Engineer: What surface does this antibody Fv cover on the Streptomyces NfeD-like C-terminal domain-containing protein?

The target sequence is: MTRGMAEWAHGRTGRTVTWPAPDAYVLVDGVLLRMVPEPPGLPPGTPVIVRHDRARRLPVAQEDTGAAAG

The starting heavy and light chains are: VH: EVQLVQSGAEVKKPGASVKVSCKASGYTLSDYFMHWVRQAPGQGLEWIGYIHPLIGLITYRRKFQGRVTMTADTSTSTVYMELSSLRSEDTAVYYCARDADPSISLEYWGQGTLVTVSS VL: DVQVTQSPSSLSASVGDRVTITCRSSQSTDEYFLIQGLSWYLHKPGKAPQLLIYEVSNRASGVPDRFSGSGSGTDFTLTISSLQPEDFATYYCQQLFGYTVTFGQGTKVEIK

Predicted complex (target, then binder):
């Protein structure tokens, strides 16, 4: 039983690589992980921050719209 | 409507290279993975690798690393797979396939390209 | 390196039979986003493979409801509830794990 992938990914940055329907694959440090985009419908190539949503027990790819450190 | 149309059959000698094309229509080529999968006579399906043109991500199955090159030309909506140092074991039907929802399942397939390697 | 093994390698069946094909992955996870990449395909000689099931249990567009998928962990199943003449084919499972794709070795379903 592999576990800790959600814990490993939490807080990491990534980039969406598929059109969501409704979930998308996200590239995180060379690994493809399926996640829920937030907001829905993020196009491929979108920078995201991975968060573990404890209430839904699923990984979220939150669009990185803030001022990312340069 | 998504369509993938591949180049025609090829006959090659051992040691040569082959470059198979896959022309896509009905969608934006760069937004999706394009996979290459082959089937040798009497064998199962074998994944070769994929390319994602927008992200610039290219991954090859380990046994093909060093012999395969995948490229994309977005201006002609075409993906290419070149396999070098051909051996008789490379005789197969080669397919391009575009991912589906959620993108890793291969929903759209080209018609296949027979590559025959013989002396 | 994920290995994906199908069982059986071949089977003989009659029209109307219930057919069950299994796929076992060498790598297990309870996390949905790793498991959700498992798919099933039908392949006939001279034709391109056809996607049947994606994300373990979802039928692809146009696939009849006699096809169903299930499973979790390392063990996954494709079931054909009532085999039809057009279903005699070779079936493949396929999994994404990490960044690579693996097909099972195939299960040939032949007419008895």
């Amino acid at each position: 039983m592999t576990r800790g992938m959600a814990e490993w990914a939490h807080g990491r940055t990534g980039r969406t690589v598929t059109w969501p329907a409704p979930d998308a694959y996200v590239l995180v440090d060379g690994v493809l992980l399926r996640m829920v985009p937030e907001p829905p419908g993020l196009p491929p190539g979108t920078p995201v921050i991975v968060r573990h949503d404890r209430a839904r027990r699923l990984p979220v790819a939150q669009e990185d719209t803030g001022a990312a450190a340069g | 409507e998504v369509q993938l149309v591949q180049s025609g059959a090829e006959v090659k000698k051992p040691g040569a290279s082959v470059k198979v094309s896959c022309k896509a229509s009905g969608y934006t080529l760069s937004d999706y993975f394009m996979h290459w999968v082959r089937q040798a006579p009497g064998q199962g399906l074998e994944w070769i690798g994929y390319i994602h043109p927008l992200i610039g991500l290219i991954t090859y199955r380990r046994k093909f690393q060093g012999r395969v090159t995948m490229t994309a030309d977005t201006s002609t909506s075409t993906v290419y797979m070149e396999l070098s140092s051909l051996r008789s074991e490379d005789t197969a039907v080669y397919y391009c396939a575009r991912d589906a929802d959620p993108s890793i399942s291969l929903e759209y397939w080209g018609q296949g390209t027979l590559v025959t390697v013989s002396s | 390196d994920v290995q994906v093994t199908q069982s059986p390698s071949s089977l003989s069946a009659s029209v109307g039979d219930r057919v069950t094909i299994t796929c076992r992955s060498s790598q297990s996870t309870d996390e949905y986003f790793l498991i959700q990449g498992l798919s099933w395909y039908l392949h006939k000689p001279g034709k391109a493979p056809q996607l049947l099931i994606y994300e373990v249990s979802n039928r692809a567009s146009g696939v009849p409801d006699r096809f169903s998928g299930s499973g979790s962990g390392t063990d996954f199943t494709l079931t054909i509830s009532s085999l039809q003449p057009e279903d005699f084919a070779t079936y493949y499972c396929q999994q994404l794990f990490g960044y690579t794709v693996t097909f099972g070795q195939g299960t040939k379903v032949e007419i008895k």

Analyst: It covers mostly strands and loops, with the heavy chain over target V17, W19 and P44, the light chain over M5, L33 and R34, and both sharing Y25 and L32. All structures and binding outcomes here are computed predictions, not measurements. Numbering is sequential along each chain. Binder residues are marked heavy or light, and the rest are the target's.

Engineer: Call the best design so far the template. Is heavy I55V a poorer binder than the template?

Analyst: No, it is predicted to be equivalent, so the template stays. In CDR-H2, isoleucine rests against R15 and V17. Valine keeps only V17, which appears to suffice.

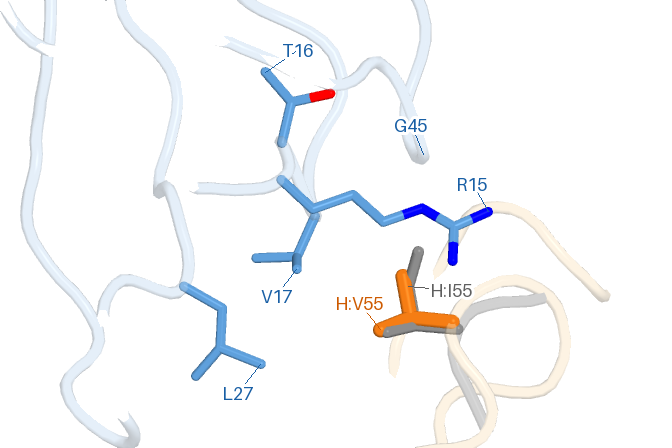
Heavy I55V is shown near R15 and V17, with the old side chain gray, the new one orange and target residues blue. Here and below, any dashes link polar atoms that lie close in one sampled model; the text counts only contacts that most of the models share.

Engineer: Would ordering heavy I55S give me a better binder?

Analyst: No, a worse one is expected, and the model cannot place it reliably. Small, polar serine probably cannot replace the hydrocarbon covering R15 and V17.

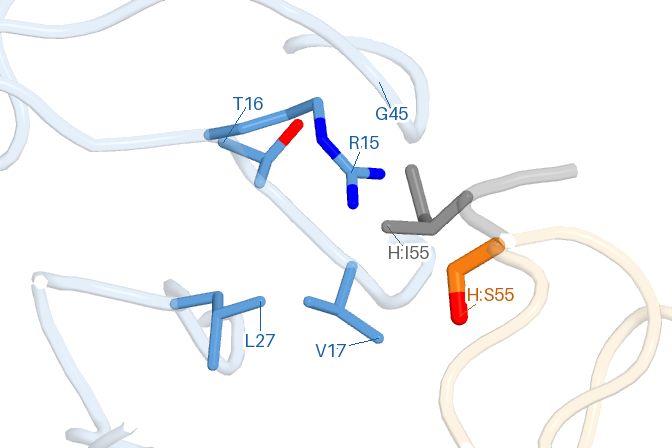
Heavy I55S is shown near R15, V17 and L27.

Engineer: Where does heavy L54W land relative to the template?

Analyst: Far below it in predicted binding. This CDR-H2 leucine lies against P44. The variant has no dependable pose, but tryptophan may be too bulky to fit beside that target loop.

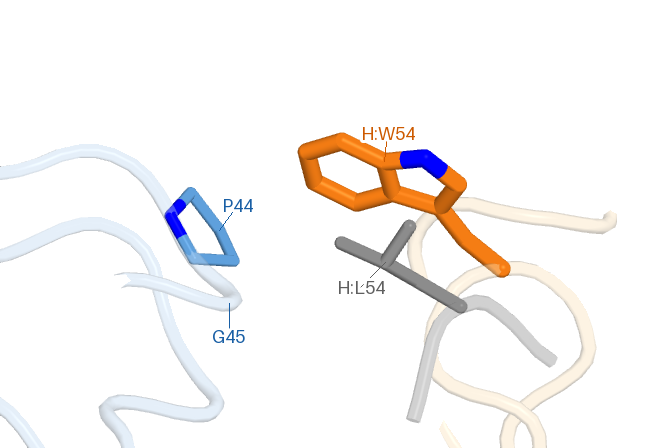
Heavy L54W appears beside P44 and G45.

Engineer: Does light T29L hurt binding?

Analyst: No, modelled binding is essentially unchanged. The CDR-L1 threonine only grazes T2, and leucine finds no lasting contact, so little seems at stake. Threonine stays.

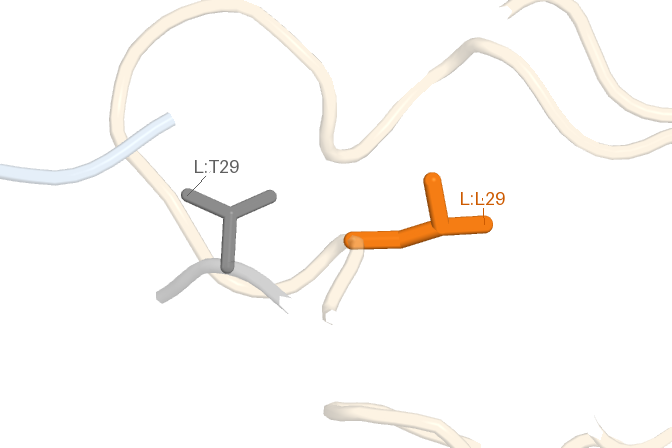
Light T29L is shown with the old binder laid onto the new pose and no target residue close enough to draw.

Engineer: What happens to binding with heavy H52N?

Analyst: It likely drops sharply. The CDR-H2 histidine sits against V17 and hydrogen-bonds to its backbone, while the variant's placement is uncertain. Asparagine can also form hydrogen bonds, but may lack the ring's reach and packing surface.

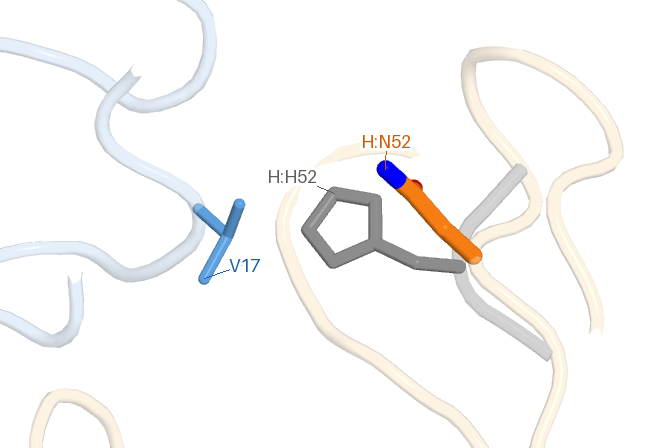
Heavy H52N is laid onto the earlier design's pose beside V17.

Engineer: Is the light Y99I candidate a poorer binder?

Analyst: No, it is predicted to be better and becomes the template. In CDR-L3, tyrosine brushes G30 and L32, and isoleucine also brushes L27. A compact aliphatic group may suit those leucines, though such faint contacts hardly explain the gain.

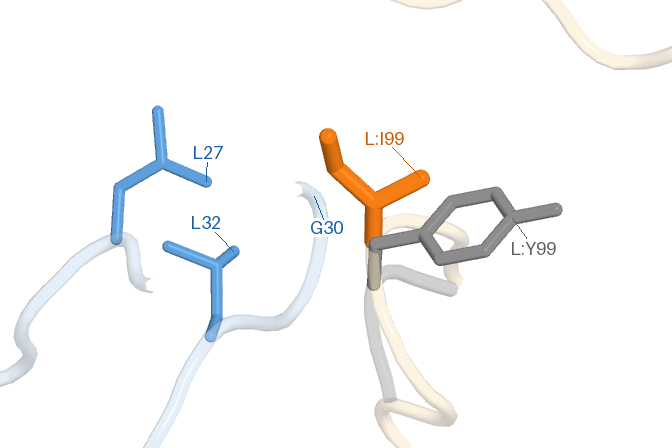
Light Y99I is shown with L27, G30 and L32.

Engineer: Would heavy H52W give me a better binder than I have now?

Analyst: No, the prediction is far worse, with no settled pose. Tryptophan retains a ring, but its size probably disrupts the hydrogen bond to V17. Together with asparagine, it suggests a need for histidine's particular shape.

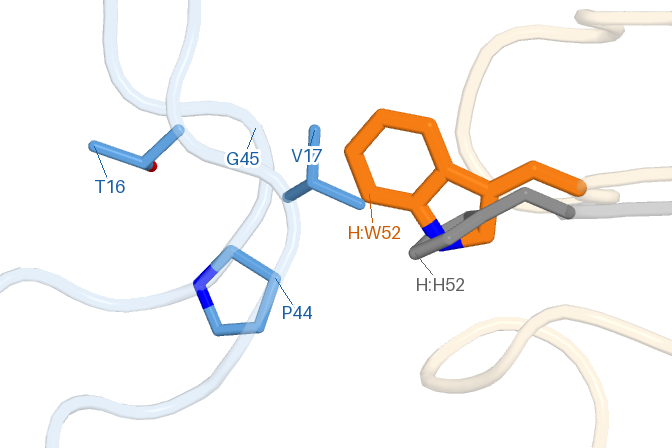
Heavy H52W appears among T16, V17 and P44.

Engineer: Where does heavy I55N land?

Analyst: Far below the template in the predictions, without a reliable placement. Asparagine is close to isoleucine in size but polar. Since valine is tolerated and serine is not, hydrophobic character beside V17 seems to be what counts.

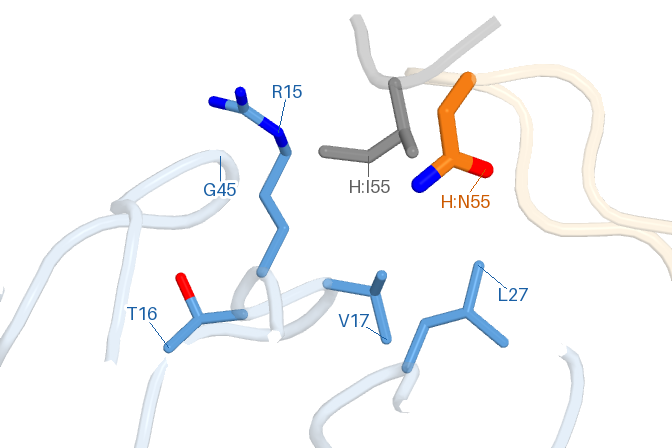
Heavy I55N is shown near R15 and V17.

Engineer: Does light G98F hurt binding?

Analyst: No, it is predicted to help, and it joins light Y99I in the template. This CDR-L3 position keeps its backbone hydrogen bond with L32, while the new ring meets M5 and V31, plausibly burying hydrophobic surface that glycine cannot reach. Elsewhere, light D30 gains contact with M5, light F33 meets M35, and light Y32 hydrogen-bonds to the L58 backbone.

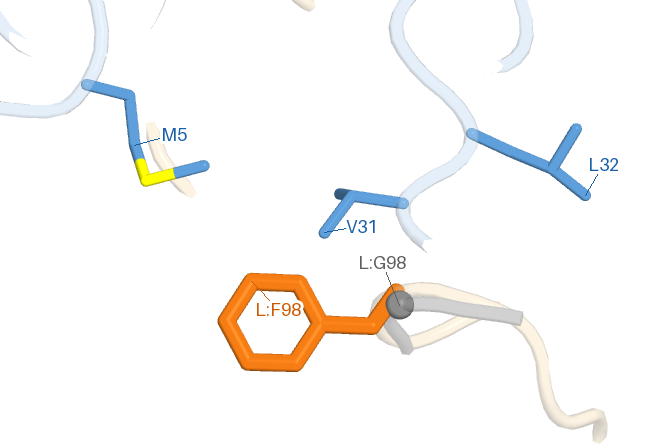
Light G98F appears with M5, V31 and L32.

Engineer: What happens to binding with heavy Y32M?

Analyst: It likely goes down. The CDR-H1 tyrosine leans on W19, which methionine only skims. A flat ring probably suits that tryptophan better than a flexible chain, and a new contact between light D30 and T2 does not appear to compensate.

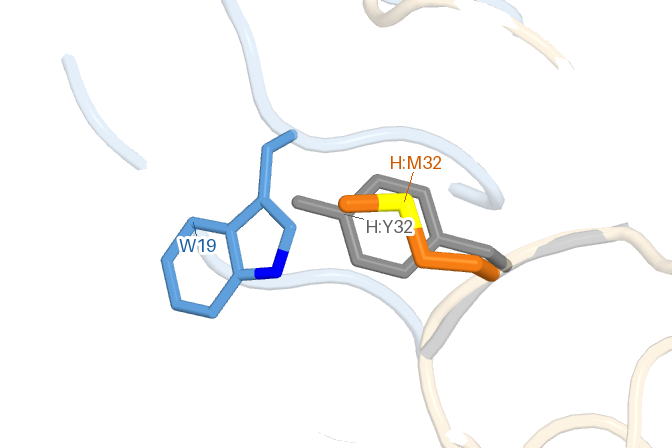
Heavy Y32M is shown beside W19.

Engineer: Is light I99H a poorer binder than the template?

Analyst: Yes, it is modelled as poorer. In the current template, isoleucine sits snugly against G30 and L32. Histidine hardly reaches them, although heavy F33 gains contact with T18. Like tyrosine, it may be too polar or the wrong shape here.

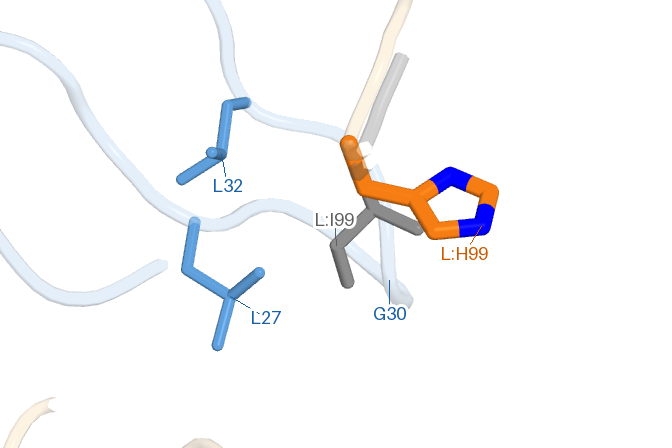
Light I99H appears near L27, G30 and L32.

Engineer: Would ordering light I35V get me a better binder?

Analyst: No, an equivalent one is expected, so isoleucine stays. Both CDR-L1 side chains merely graze R34. The hydrogen bond from light Y32 to L58 disappears at no evident cost.

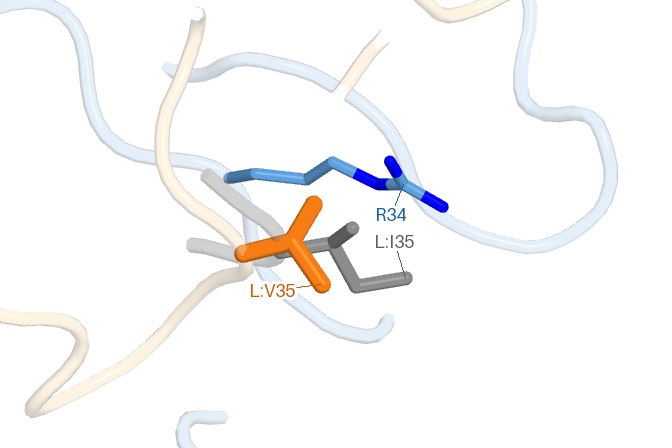
Light I35V is shown beside R34.

Engineer: Where does light F33Y land relative to the template?

Analyst: On par in predicted binding, and it is not carried forward. Tyrosine keeps this CDR-L1 position against M5, A6 and P59, but loses A9, L33, M35 and a backbone hydrogen bond with R34. Light D30 leaves M5, and light Y32 loses A6 and its hydrogen bond to target H52. Light L34 picks up M5 and L33, so the loop may compensate by rearranging.

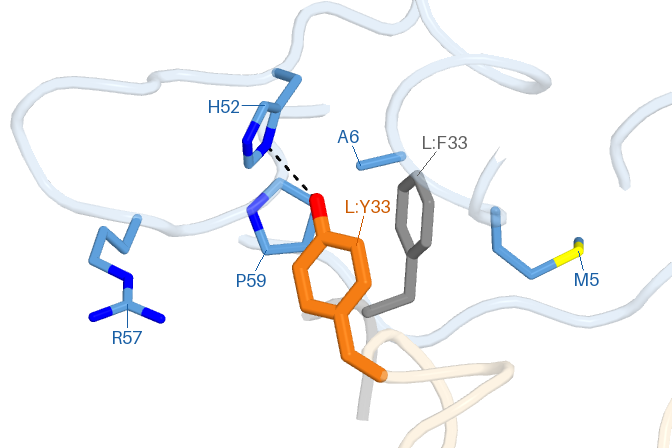
Light F33Y is shown near M5, A6 and P59, with the old binder laid onto the new pose.

Engineer: Does heavy F33V hurt binding?

Analyst: Yes, severely, according to the model, which finds no trustworthy pose. This CDR-H1 phenylalanine spans V17 and L32. Valine is hydrophobic too, but probably too short to bridge them.

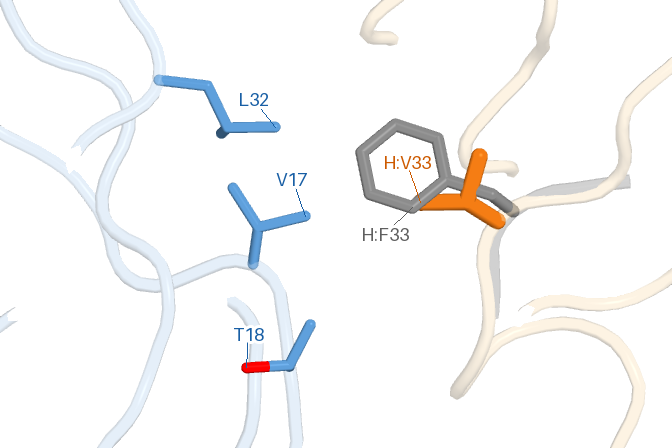
Heavy F33V appears with V17, T18 and L32.

Engineer: What happens to binding with heavy P102L?

Analyst: It likely falls. Both residues meet A21, and light E55 gains packing against R34, so the contacts do not explain the loss. Proline's rigidity may help shape CDR-H3.

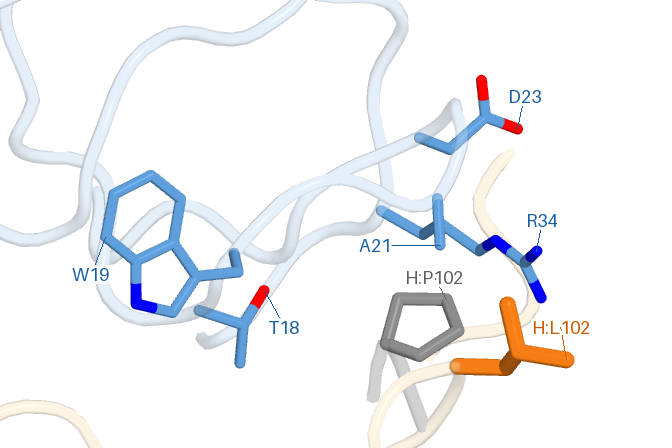
Heavy P102L is shown near T18, A21 and D23.

Engineer: Is the heavy I104H candidate a poorer binder?

Analyst: Yes, it is predicted to be far poorer. The CDR-H3 isoleucine presses against Y25, whereas histidine leaves the pose unresolved. A polar ring probably fits badly where branched hydrocarbon meets that tyrosine.

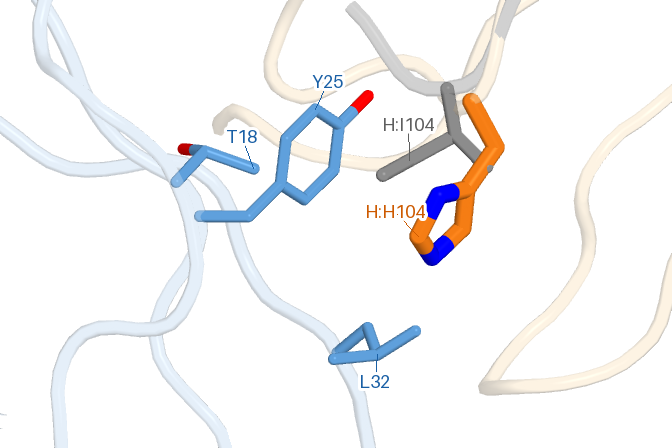
Heavy I104H is laid onto the earlier design's pose near T18, Y25 and L32.

Engineer: Would ordering heavy D99N give me a better binder?

Analyst: Yes, a far better one is predicted, and the mutation enters the template. Aspartate and asparagine both just brush T18, but nearby heavy P102 gains a backbone hydrogen bond to T18 and packing against P20 and D23. Removing a negative charge may let CDR-H3 settle closer to a target loop carrying the acidic D23. Meanwhile, light D30 loses M5, and light Y32 loses A6 and target H52, suggesting those contacts are dispensable.

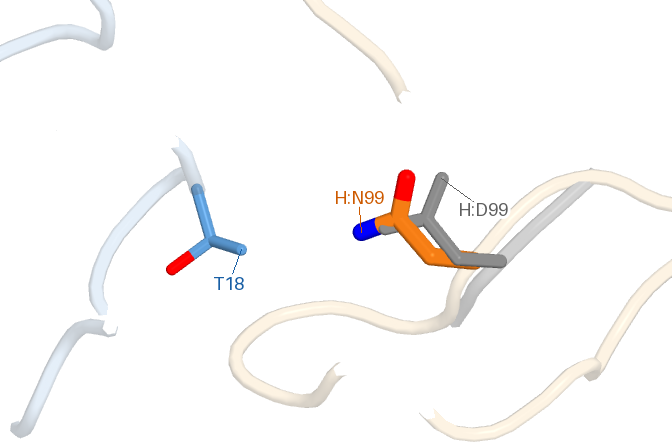
Heavy D99N appears beside T18.

Engineer: Where does light T29A land?

Analyst: Level with the template in computed binding, so threonine stays. Neither residue holds a contact with the target, and heavy P102 loses its D23 contact without apparent penalty.

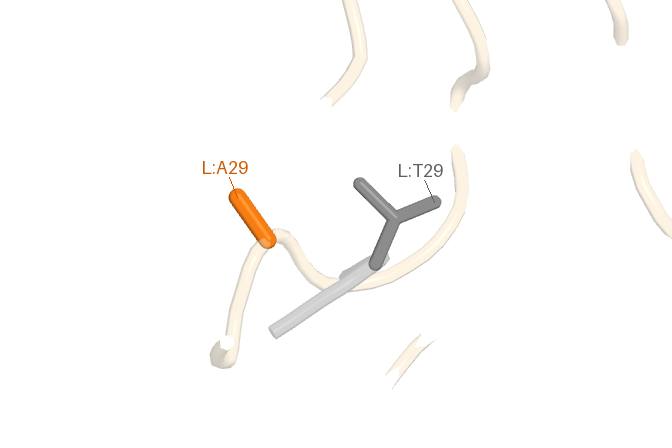
Light T29A is shown with no target residue close enough to draw.

Engineer: Which candidate is best overall?

Analyst: The one combining light Y99I, light G98F and heavy D99N. It is predicted to bind far better than the start, with a confidently modelled interface.

Its sequence is: VH: EVQLVQSGAEVKKPGASVKVSCKASGYTLSDYFMHWVRQAPGQGLEWIGYIHPLIGLITYRRKFQGRVTMTADTSTSTVYMELSSLRSEDTAVYYCARNADPSISLEYWGQGTLVTVSS VL: DVQVTQSPSSLSASVGDRVTITCRSSQSTDEYFLIQGLSWYLHKPGKAPQLLIYEVSNRASGVPDRFSGSGSGTDFTLTISSLQPEDFATYYCQQLFFITVTFGQGTKVEIK

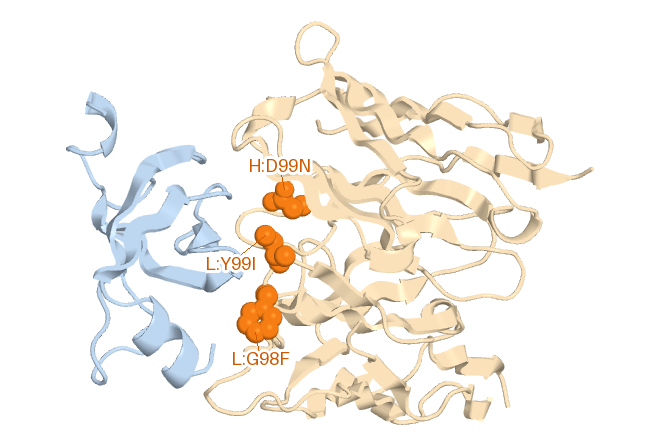
The whole complex shows the target pale blue and the binder pale orange, with light Y99I, light G98F and heavy D99N as orange spheres.

Engineer: What does this target want from a binder?

Analyst: The predictions favor closely fitted hydrophobic packing, anchored by hydrogen bonds to the target's backbone. That means histidine at heavy 52 against V17, aromatic rings at heavy 32 for W19 and heavy 33 for V17 and L32, and aliphatic side chains at heavy 54, 55 and 104 for P44, V17 and Y25. CDR-H3 does best with neutral asparagine at heavy 99 and proline at heavy 102.

They also favor phenylalanine at light 98 over M5 and V31, and isoleucine at light 99 beside G30 and L32. Heavy D31 hydrogen-bonds to W19 and light E55 forms a salt bridge with R34, though no mutation tests either. Light 29, 33 and 35 tolerate the changes tried without benefit. The predictions argue against polar side chains at heavy 55, heavy 104 and light 99, a bulky ring at heavy 54, losing the rings at heavy 32 and 33, and replacing heavy H52 or heavy P102.